A phenylalanine in a loop, one residue from the end of the chain, marks one edge of this binding site. The target is a tail assembly chaperone from an uncultured Caudovirales phage, and the binder is a nanobody.

Target: MNIIFGKENIKQDNKYIVLELDTIRFQPTNKKVTAYCVVEQVPILDMPKVDSMRSLHENLLINYRKRDWNFCEQALEHLQGFWGSELDTYYSDLRTRIETYQEKAPEGEWDGCIEKSLSFT

Starting nanobody: EVQLVESGGGLVQTGGSLRLSCTASGSSLIFIAMGWYRQVPGTQYELVAGILVDGTTKYEDSVKGRFTISRDNAKNTLYLQMNSLKPEDTGMYYCAGEELFGGKESWGQGTQVTVSS

Predicted structure:
Amino acid sequence: MNIIFGKENIKQDNKYIVLELDTIRFQPTNKKVTAYCVVEQVPILDMPKVDSMRSLHENLLINYRKRDWNFCEQALEHLQGFWGSELDTYYSDLRTRIETYQEKAPEGEWDGCIEKSLSFT
Amino acid sequence: EVQLVESGGGLVQTGGSLRLSCTASGSSLIFIAMGWYRQVPGTQYELVAGILVDGTTKYEDSVKGRFTISRDNAKNTLYLQMNSLKPEDTGMYYCAGEELFGGKESWGQGTQVTVSS
């Protein structure tokens, strides 16, 4: 399971599942880079469940951008542990962000992007 | 856990060159930002050069034009090419990276750069 930045860097191959993660907006340029997780297809025996969980992951992202936190929490409950590895880290990080947003909604024209500048500290 | 290991430091004369390397071990390269920091003992850490995952770079004014930061994703390695070195470049150089998830920062143990007159 690998994380790749930028869709153009993803090798097209039927044995891999590609799951979108976060989009990072870099300041001051406003350039965006989207991270993806590439998952090797295992096990093949569960293809209907795999397809269902791919769709749930996609709907998680759609509803996250709509600020539908209830949908996101229910989706994360089913997704946690399914893919494993970096996906579990992503889902845990997203859950923490959602808990914060349930107490204080994102301000302004928030589009779901992670904001990052060249300053590390 | 990801570990960062620096190498390439040493003693060099004024006007010389060094190439620092920083290799990440553990998982794949997942940093959205990486950089080189330096410290002279008794001073604060300062960012020498940084690079974002989109290729954007930033340099401290005193090293601009002399130092070049780059990364090689195939080798999971960050570089700092240091040219036209001056005695004021002397210090401990640290590699640092910010991970995609949770804003976690990783730091190396440092490599000494000493520039003699």
């Amino acid at each position: 399971m690998n994380i790749i930045f930028g869709k153009e860097n993803i090798k097209q191959d039927n044995k891999y599942i590609v799951l979108e993660l976060d989009t990072i907006r870099f300041q001051p340029t406003n350039k965006k880079v989207t991270a993806y997780c590439v998952v090797e297809q295992v096990p093949i025996l569960d293809m209907p469940k795999v397809d269902s969980m791919r769709s749930l992951h996609e709907n998680l992202l759609i509803n996250y951008r709509k600020r539908d936190w209830n949908f996101c929490e229910q989706a994360l409950e089913h997704l946690q542990g399914f893919w494993g590895s970096e996906l579990d880290t992503y889902y845990s990080d997203l859950r923490t962000r959602i808990e914060t947003y349930q107490e204080k909604a994102p301000e302004g024209e928030w589009d779901g992007c992670i904001e990052k500048s060249l300053s590390f500290t | 856990e990801v570990q960062l290991v620096e190498s390439g430091g040493g003693l060099v004369q004024t006007g010389g060159s060094l190439r620092l390397s920083c290799t990440a071990s553990g998982s794949s390269l997942i940093f959205i930002a990486m950089g080189w920091y330096r410290q002279v003992p008794g001073t604060q850490y300062e960012l020498v050069a940084g690079i974002l995952v989109d290729g954007t770079t930033k340099y401290e004014d005193s090293v601009k034009g002399r130092f070049t930061i780059s990364r090689d994703n195939a080798k999971n390695t960050l570089y700092l090419q240091m040219n036209s070195l001056k005695p004021e470049d002397t210090g401990m150089y640290y590699c640092a990276g910010e991970e995609l998830f949770g804003g976690k920062e990783s730091w190396g143990q440092g490599t000494q750069v000493t520039v003699s007159s």

Numbering runs sequentially along each chain, not by an antibody scheme. At the start, the nanobody's Ala33, Tyr37 and Leu47 meet that phenylalanine, target Phe120. Its three binding loops, CDR1 to CDR3, cover hydrophobic strand residues of the target (Ile3, Phe5, Ile24, Phe26), and CDR3 also reaches the target's helical Thr89, Tyr90 and Asp93.

Every structure and outcome here is computed, with nothing measured in a lab. Each mutant is made from, and compared with, the best design so far, called the working design.

## Mutant 1

What does I30T do in CDR1?

Result: It is predicted to be harmless. Threonine rests against target Ile3 as isoleucine does, suggesting that a smaller branched side chain suffices. Edits without a gain are not kept.

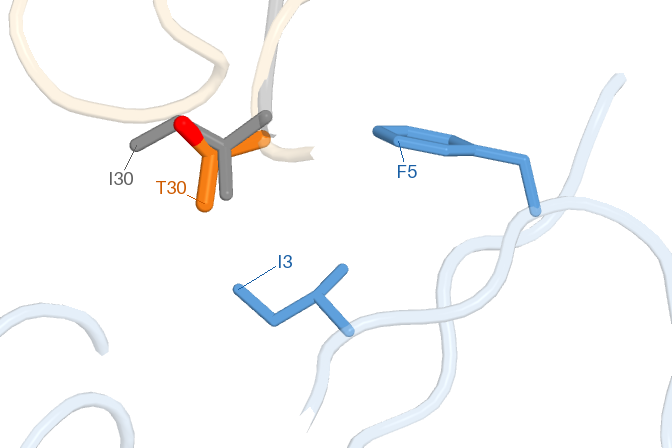
I30T near target Ile3 and Phe5, with the old side chain gray, the new one orange and target residues blue. Only one of the repeated predictions is pictured each time, with dashes for its possible hydrogen bonds; the discussion ignores those that don't recur across predictions.

## Mutant 2

How do two new aromatics, A33Y and V53F, fare?

Result: The mutant is expected to be a weaker binder and is dropped. Originally, binder Ala33 meets target Phe120, and binder Val53 meets target Phe5, Phe26 and Val33. No reliable complex emerges for the mutant, so crowding by either ring is only a guess.

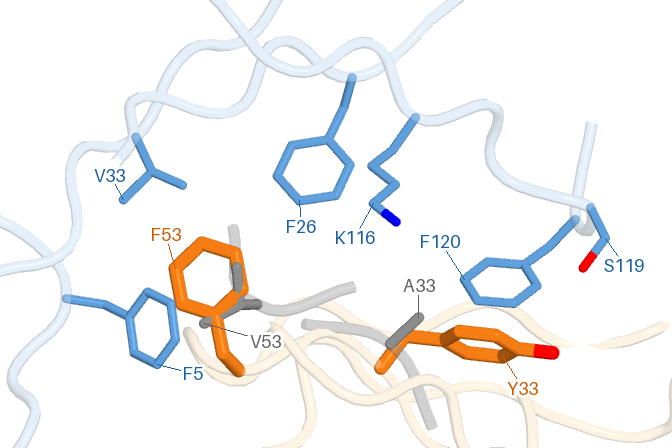
A33Y and V53F near target Phe5, Phe26, Val33 and Phe120.

## Mutant 3

What if F101M replaces a CDR3 ring with a flexible chain?

Result: Predicted binding is about the same. Methionine keeps the ring's contacts with target Ile3, Thr89 and Tyr90, and trades Asp93 for Glu86. The position apparently does not require an aromatic.

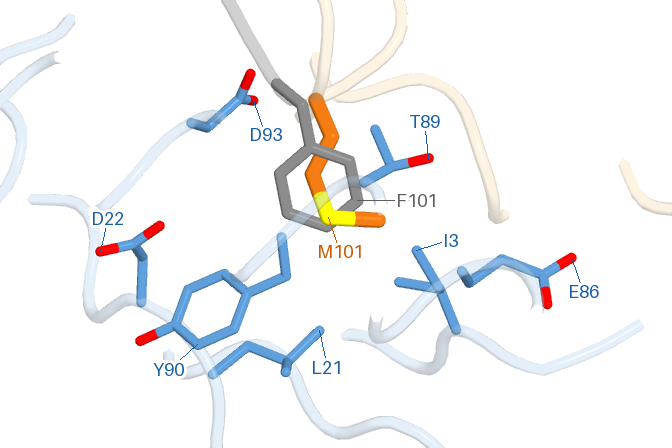
F101M near target Ile3, Glu86, Thr89, Tyr90 and Asp93.

## Mutant 4

What happens when E98Q removes a charge from CDR3?

Result: The edit is predicted to be harmless. Glutamate's salt bridge to target Lys116 gives way to a glutamine contact with target Phe120. Either the bridge contributes little or the new contact compensates.

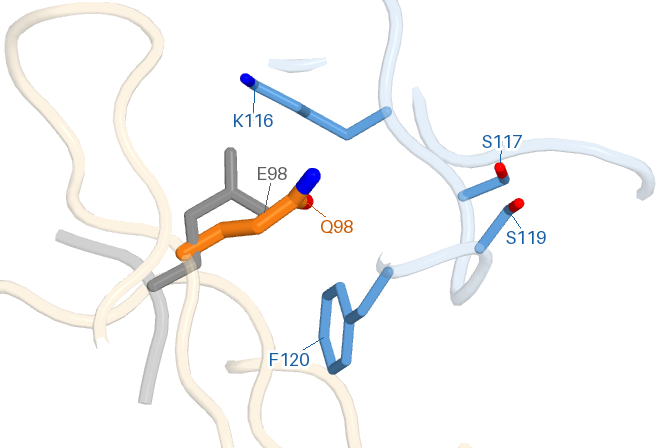
E98Q near target Lys116 and Phe120.

## Mutant 5

What comes of pairing I30L with L52Y?

Result: Predicted binding hardly moves. Binder Leu30 keeps target Ile3 and adds Glu86. In CDR2, Tyr52 keeps target Phe26 and Leu118, adds Phe120, and hydrogen-bonds to the backbone of Ser117, Leu118 and Ser119. Extra contacts need not make a better design.

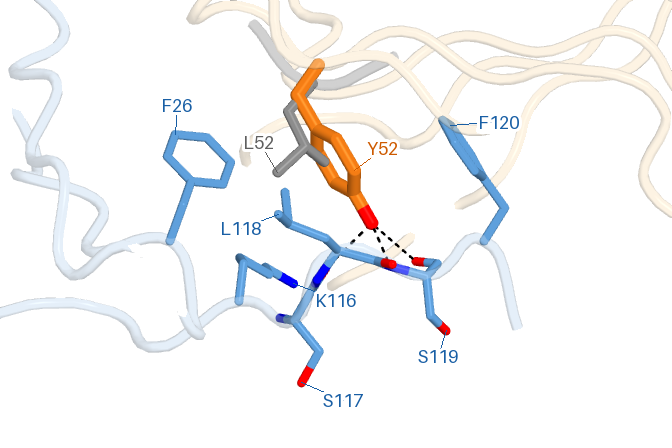
L52Y near target Phe26, Ser117, Leu118, Ser119 and Phe120.

## Mutant 6

Does M34F, at the end of CDR1, matter?

Result: It is predicted to be harmless. Both side chains only graze target Phe120. A new contact between binder Asp54 and target Val33 brings no evident benefit.

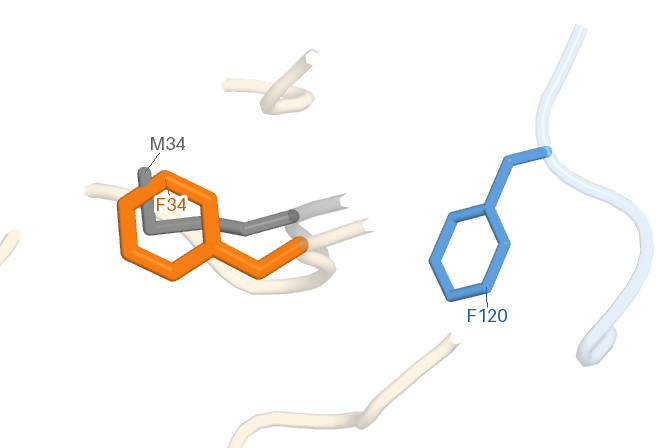
M34F near target Phe120.

## Mutant 7

How about a smaller residue there, M34V?

Result: This is neither a better nor a poorer predicted binder. Valine, like methionine, scarcely reaches target Phe120, which may explain the tolerance for different sizes.

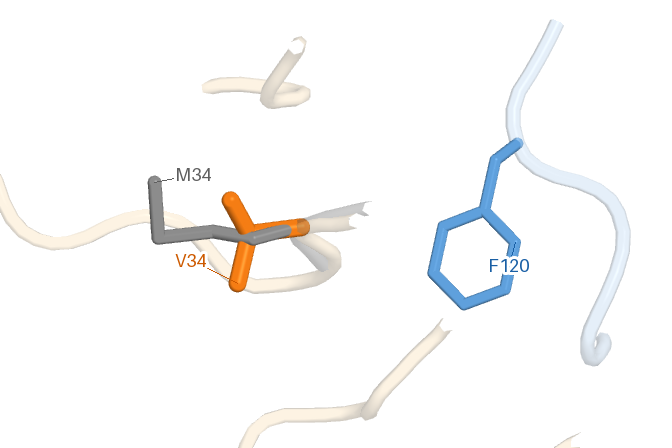
M34V near target Phe120.

## Mutant 8

What do I32W and G102Y do together?

Result: They are predicted to diminish binding greatly and are dropped. In the working design, Ile32 lies against target Phe5 and Lys116, and the backbone of binder Gly102 hydrogen-bonds to target Asp93. The mutant cannot be placed with confidence. Either large ring may lack room, but their effects cannot be separated.

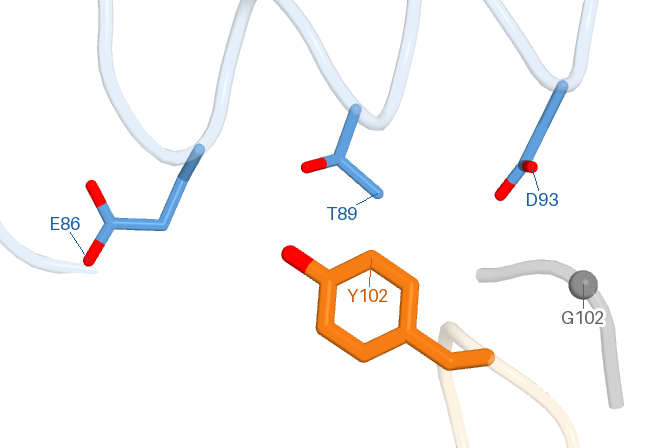
G102Y near target Glu86, Thr89 and Asp93.

## Mutant 9

What is the effect of S27Y in CDR1?

Result: It is predicted to be harmless. Serine brushes target Glu86, while tyrosine brushes target Asn2. The position seems too peripheral to matter much.

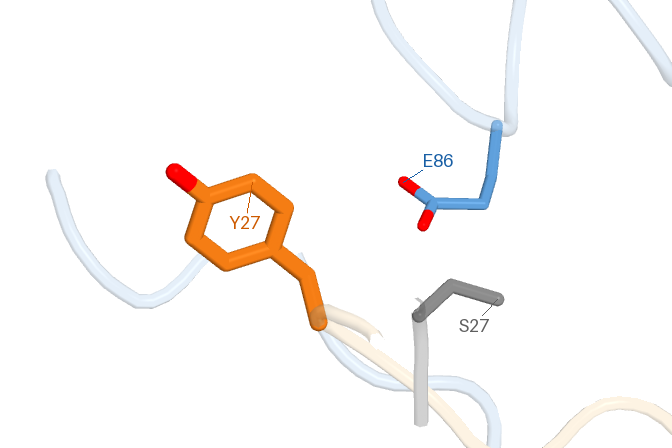
S27Y near target Glu86.

## Mutant 10

What if L29S makes CDR1 more polar?

Result: The edit is predicted to be helpful, and this mutant becomes the working design. Neither leucine nor serine holds a steady contact with the target, so direct contacts do not explain the gain. An effect on loop shape is possible.

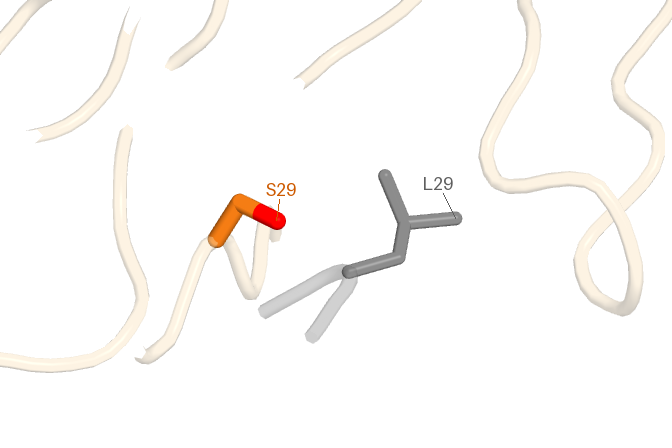
L29S, with the old binder laid onto the new pose and no target residue close enough to draw.

## Mutant 11

With Ser29 in place, how do S28G and I30T fare?

Result: The pair is predicted to be harmless. Binder position 28 loses a faint touch on target Glu86, and position 30 keeps target Phe5 but leaves Ile3. Binder Ile32 also leaves target Ile24, at no apparent cost.

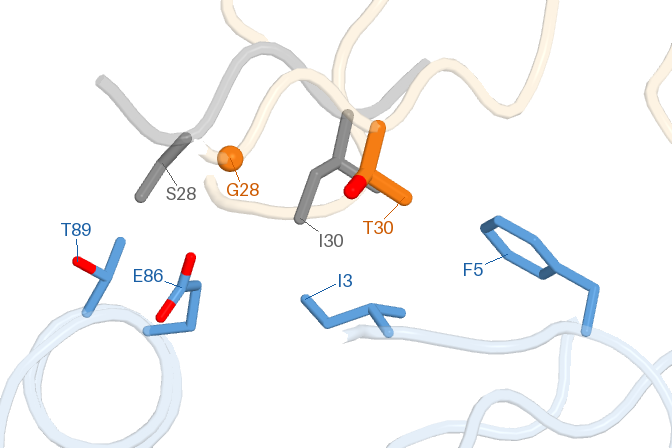
S28G and I30T near target Ile3, Phe5 and Glu86.

## Mutant 12

What about S28V and I30L at the same positions?

Result: This is a poorer predicted binder and is dropped. Binder Val28 loses the faint touch on target Glu86, and binder Leu30 only grazes target Phe5, where isoleucine meets both Ile3 and Phe5. Binder Ile32 and Tyr37 lose target Ile24 and Phe120 respectively, though binder Lys58 picks up the latter. CDR1 may sit less snugly, through either edit.

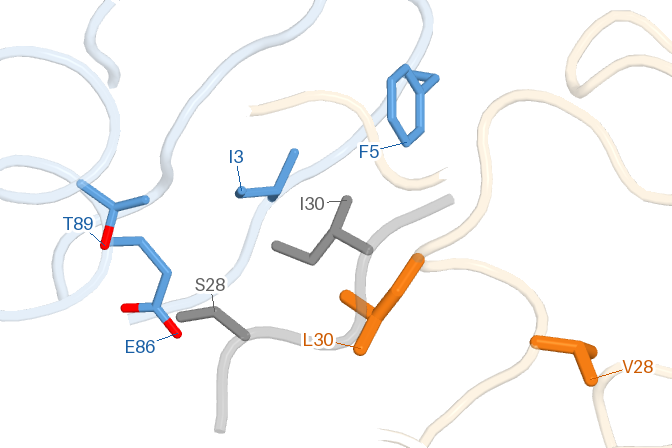
S28V and I30L near target Ile3, Phe5 and Glu86.

## Mutant 13

What follows from F101K and E105Y in CDR3?

Result: The mutant is expected to be a far weaker binder and is dropped. In the working design, Phe101 nestles against target Leu21, Thr89, Tyr90 and Asp93, while binder Glu105 skims target Phe120 and Thr121. The mutant yields no trustworthy complex. A charge in place of the ring is a plausible cause, but neither edit is isolated.

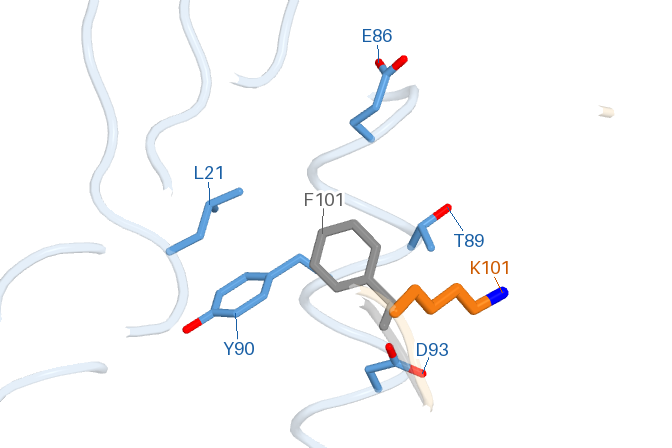
F101K near target Leu21, Thr89, Tyr90 and Asp93.

## Mutant 14

How does L52Y combine with F101R?

Result: The pair is predicted to be very harmful and is dropped. Binder Tyr52 keeps leucine's partners, adding target Phe120 and a hydrogen bond to the Ser119 backbone. Binder Arg101 keeps target Thr89 and Asp93 but loses Leu21 and Tyr90. Among other shifts, binder Gly102 loses its hydrogen bond to target Asp93. Since mutant 5 tolerates L52Y, suspicion falls on arginine.

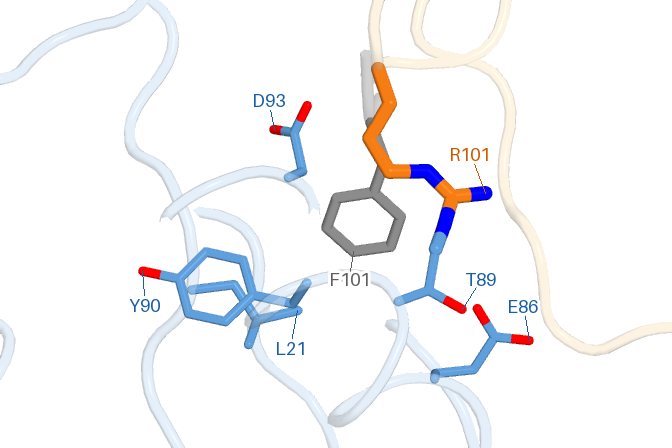
F101R near target Leu21, Thr89, Tyr90 and Asp93.

## Mutant 15

What does I30T do alone, now that it neighbors Ser29?

Result: Predicted binding stays about level. Threonine holds target Ile3 but releases Phe5, and binder Ile32 loses target Ile24. Those contacts appear dispensable here.

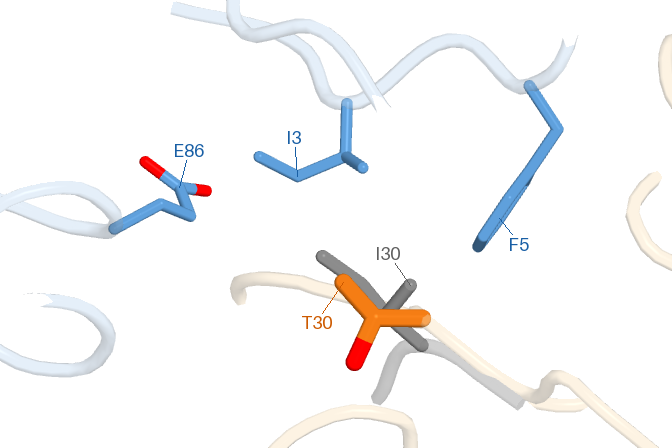
I30T near target Ile3, Phe5 and Glu86.

## Mutant 16

What does F101R do alone?

Result: It is predicted to diminish binding sharply and is dropped. Phenylalanine's fit against target Leu21, Thr89, Tyr90 and Asp93 has no dependable modelled counterpart with arginine. This edit is enough to account for mutant 14. Despite the acidic target residues nearby, the spot seems to favor a nonpolar side chain, perhaps because burying a charge is costly.

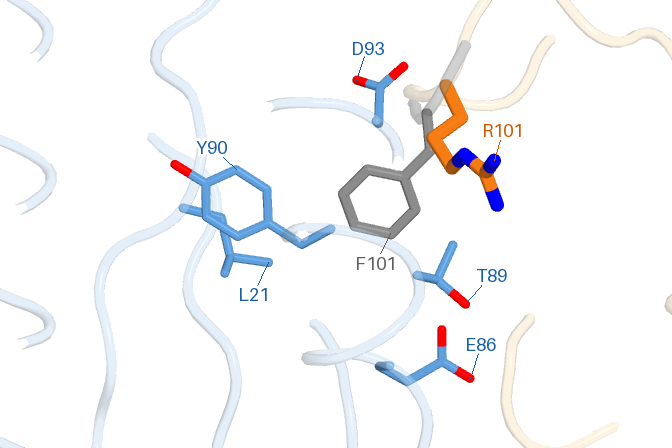
F101R near target Leu21, Glu86, Tyr90 and Asp93.

## Mutant 17

How do two conservative edits, L52M and L100I, fare?

Result: They are predicted to be harmless. Binder Met52 adds target Phe120 to Phe26 and Leu118, and binder Ile100 keeps target Phe5 and Ile24. Binder Ile30, Ile32 and Glu98 lose packing against target Phe5, Ile24 and Lys116 respectively, with little net effect.

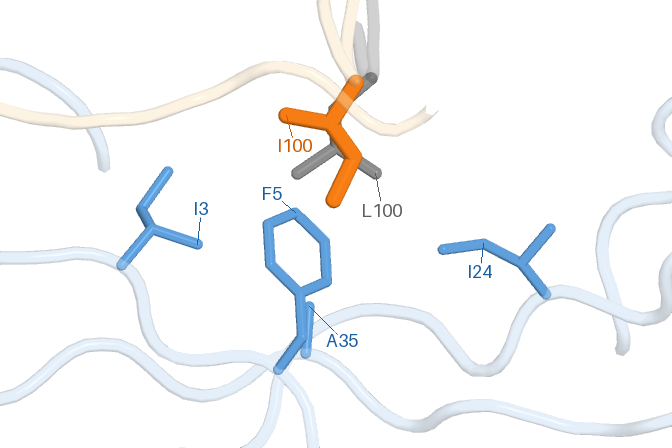
L100I near target Ile3, Phe5, Ile24 and Ala35.

## Mutant 18

What happens when I30T joins F101I?

Result: The pair is predicted to boost binding greatly, and the mutant becomes the working design. Binder Ile101 keeps target Thr89 and Tyr90 and exchanges Leu21 and Asp93 for Ile3 and Glu86. Binder Thr30 stays against target Phe5, and its backbone now hydrogen-bonds to that of target Ile3.

Binder Ser29 also meets target Ile3 and hydrogen-bonds to its backbone. Binder Ile32 gains target Phe26, while binder Glu98 loses packing against target Lys116 but has a salt bridge to it. Because I30T alone changes little, F101I appears necessary for the gain, though it may depend on Thr30. The smaller isoleucine may let CDR1 settle against the target strand.

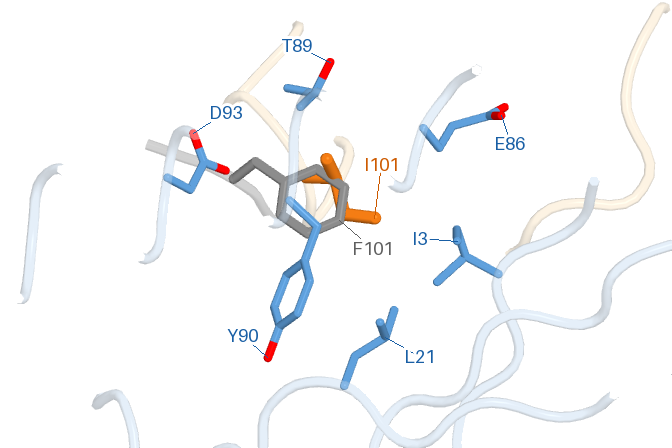
F101I near target Ile3, Glu86, Thr89 and Tyr90.

## What this target wants

The overall best is mutant 18, carrying L29S, I30T and F101I. It is a far better predicted binder than the starting nanobody, with a confidently modelled interface.

Final nanobody: EVQLVESGGGLVQTGGSLRLSCTASGSSSTFIAMGWYRQVPGTQYELVAGILVDGTTKYEDSVKGRFTISRDNAKNTLYLQMNSLKPEDTGMYYCAGEELIGGKESWGQGTQVTVSS

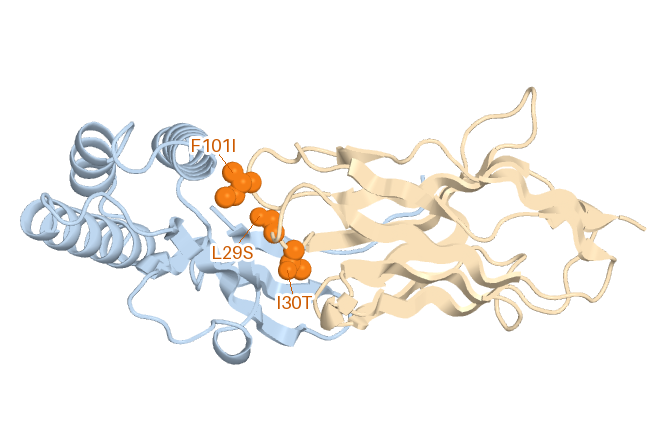
The final complex, with the target pale blue, the binder pale orange and side chains that differ from the start as orange spheres.

The predictions favor hydrophobic side chains of moderate size over the target's strands: binder Ile32, Val53 and Leu100 together cover target Phe5, Ile24 and Phe26. At binder position 101, between target Ile3 and Tyr90, they favor a nonpolar residue. Phenylalanine and methionine perform alike, and isoleucine paired with Thr30 does best. Next door, binder Gly102 offers its backbone to target Asp93.

Small polar residues suit binder positions 29 and 30, which in the best design hydrogen-bond to the backbone of target Ile3. Binder Leu47, Leu52 and Lys58 hold the target's tail around Leu118 and Phe120. Binder positions 27, 34 and 98 tolerate the edits tried, and position 52 can accommodate methionine or tyrosine.

Above all, the predictions argue against a positive charge at binder position 101. They also disfavor the aromatic pairs A33Y with V53F and I32W with G102Y, as well as S28V with I30L, although the responsible edit in each pair is unresolved.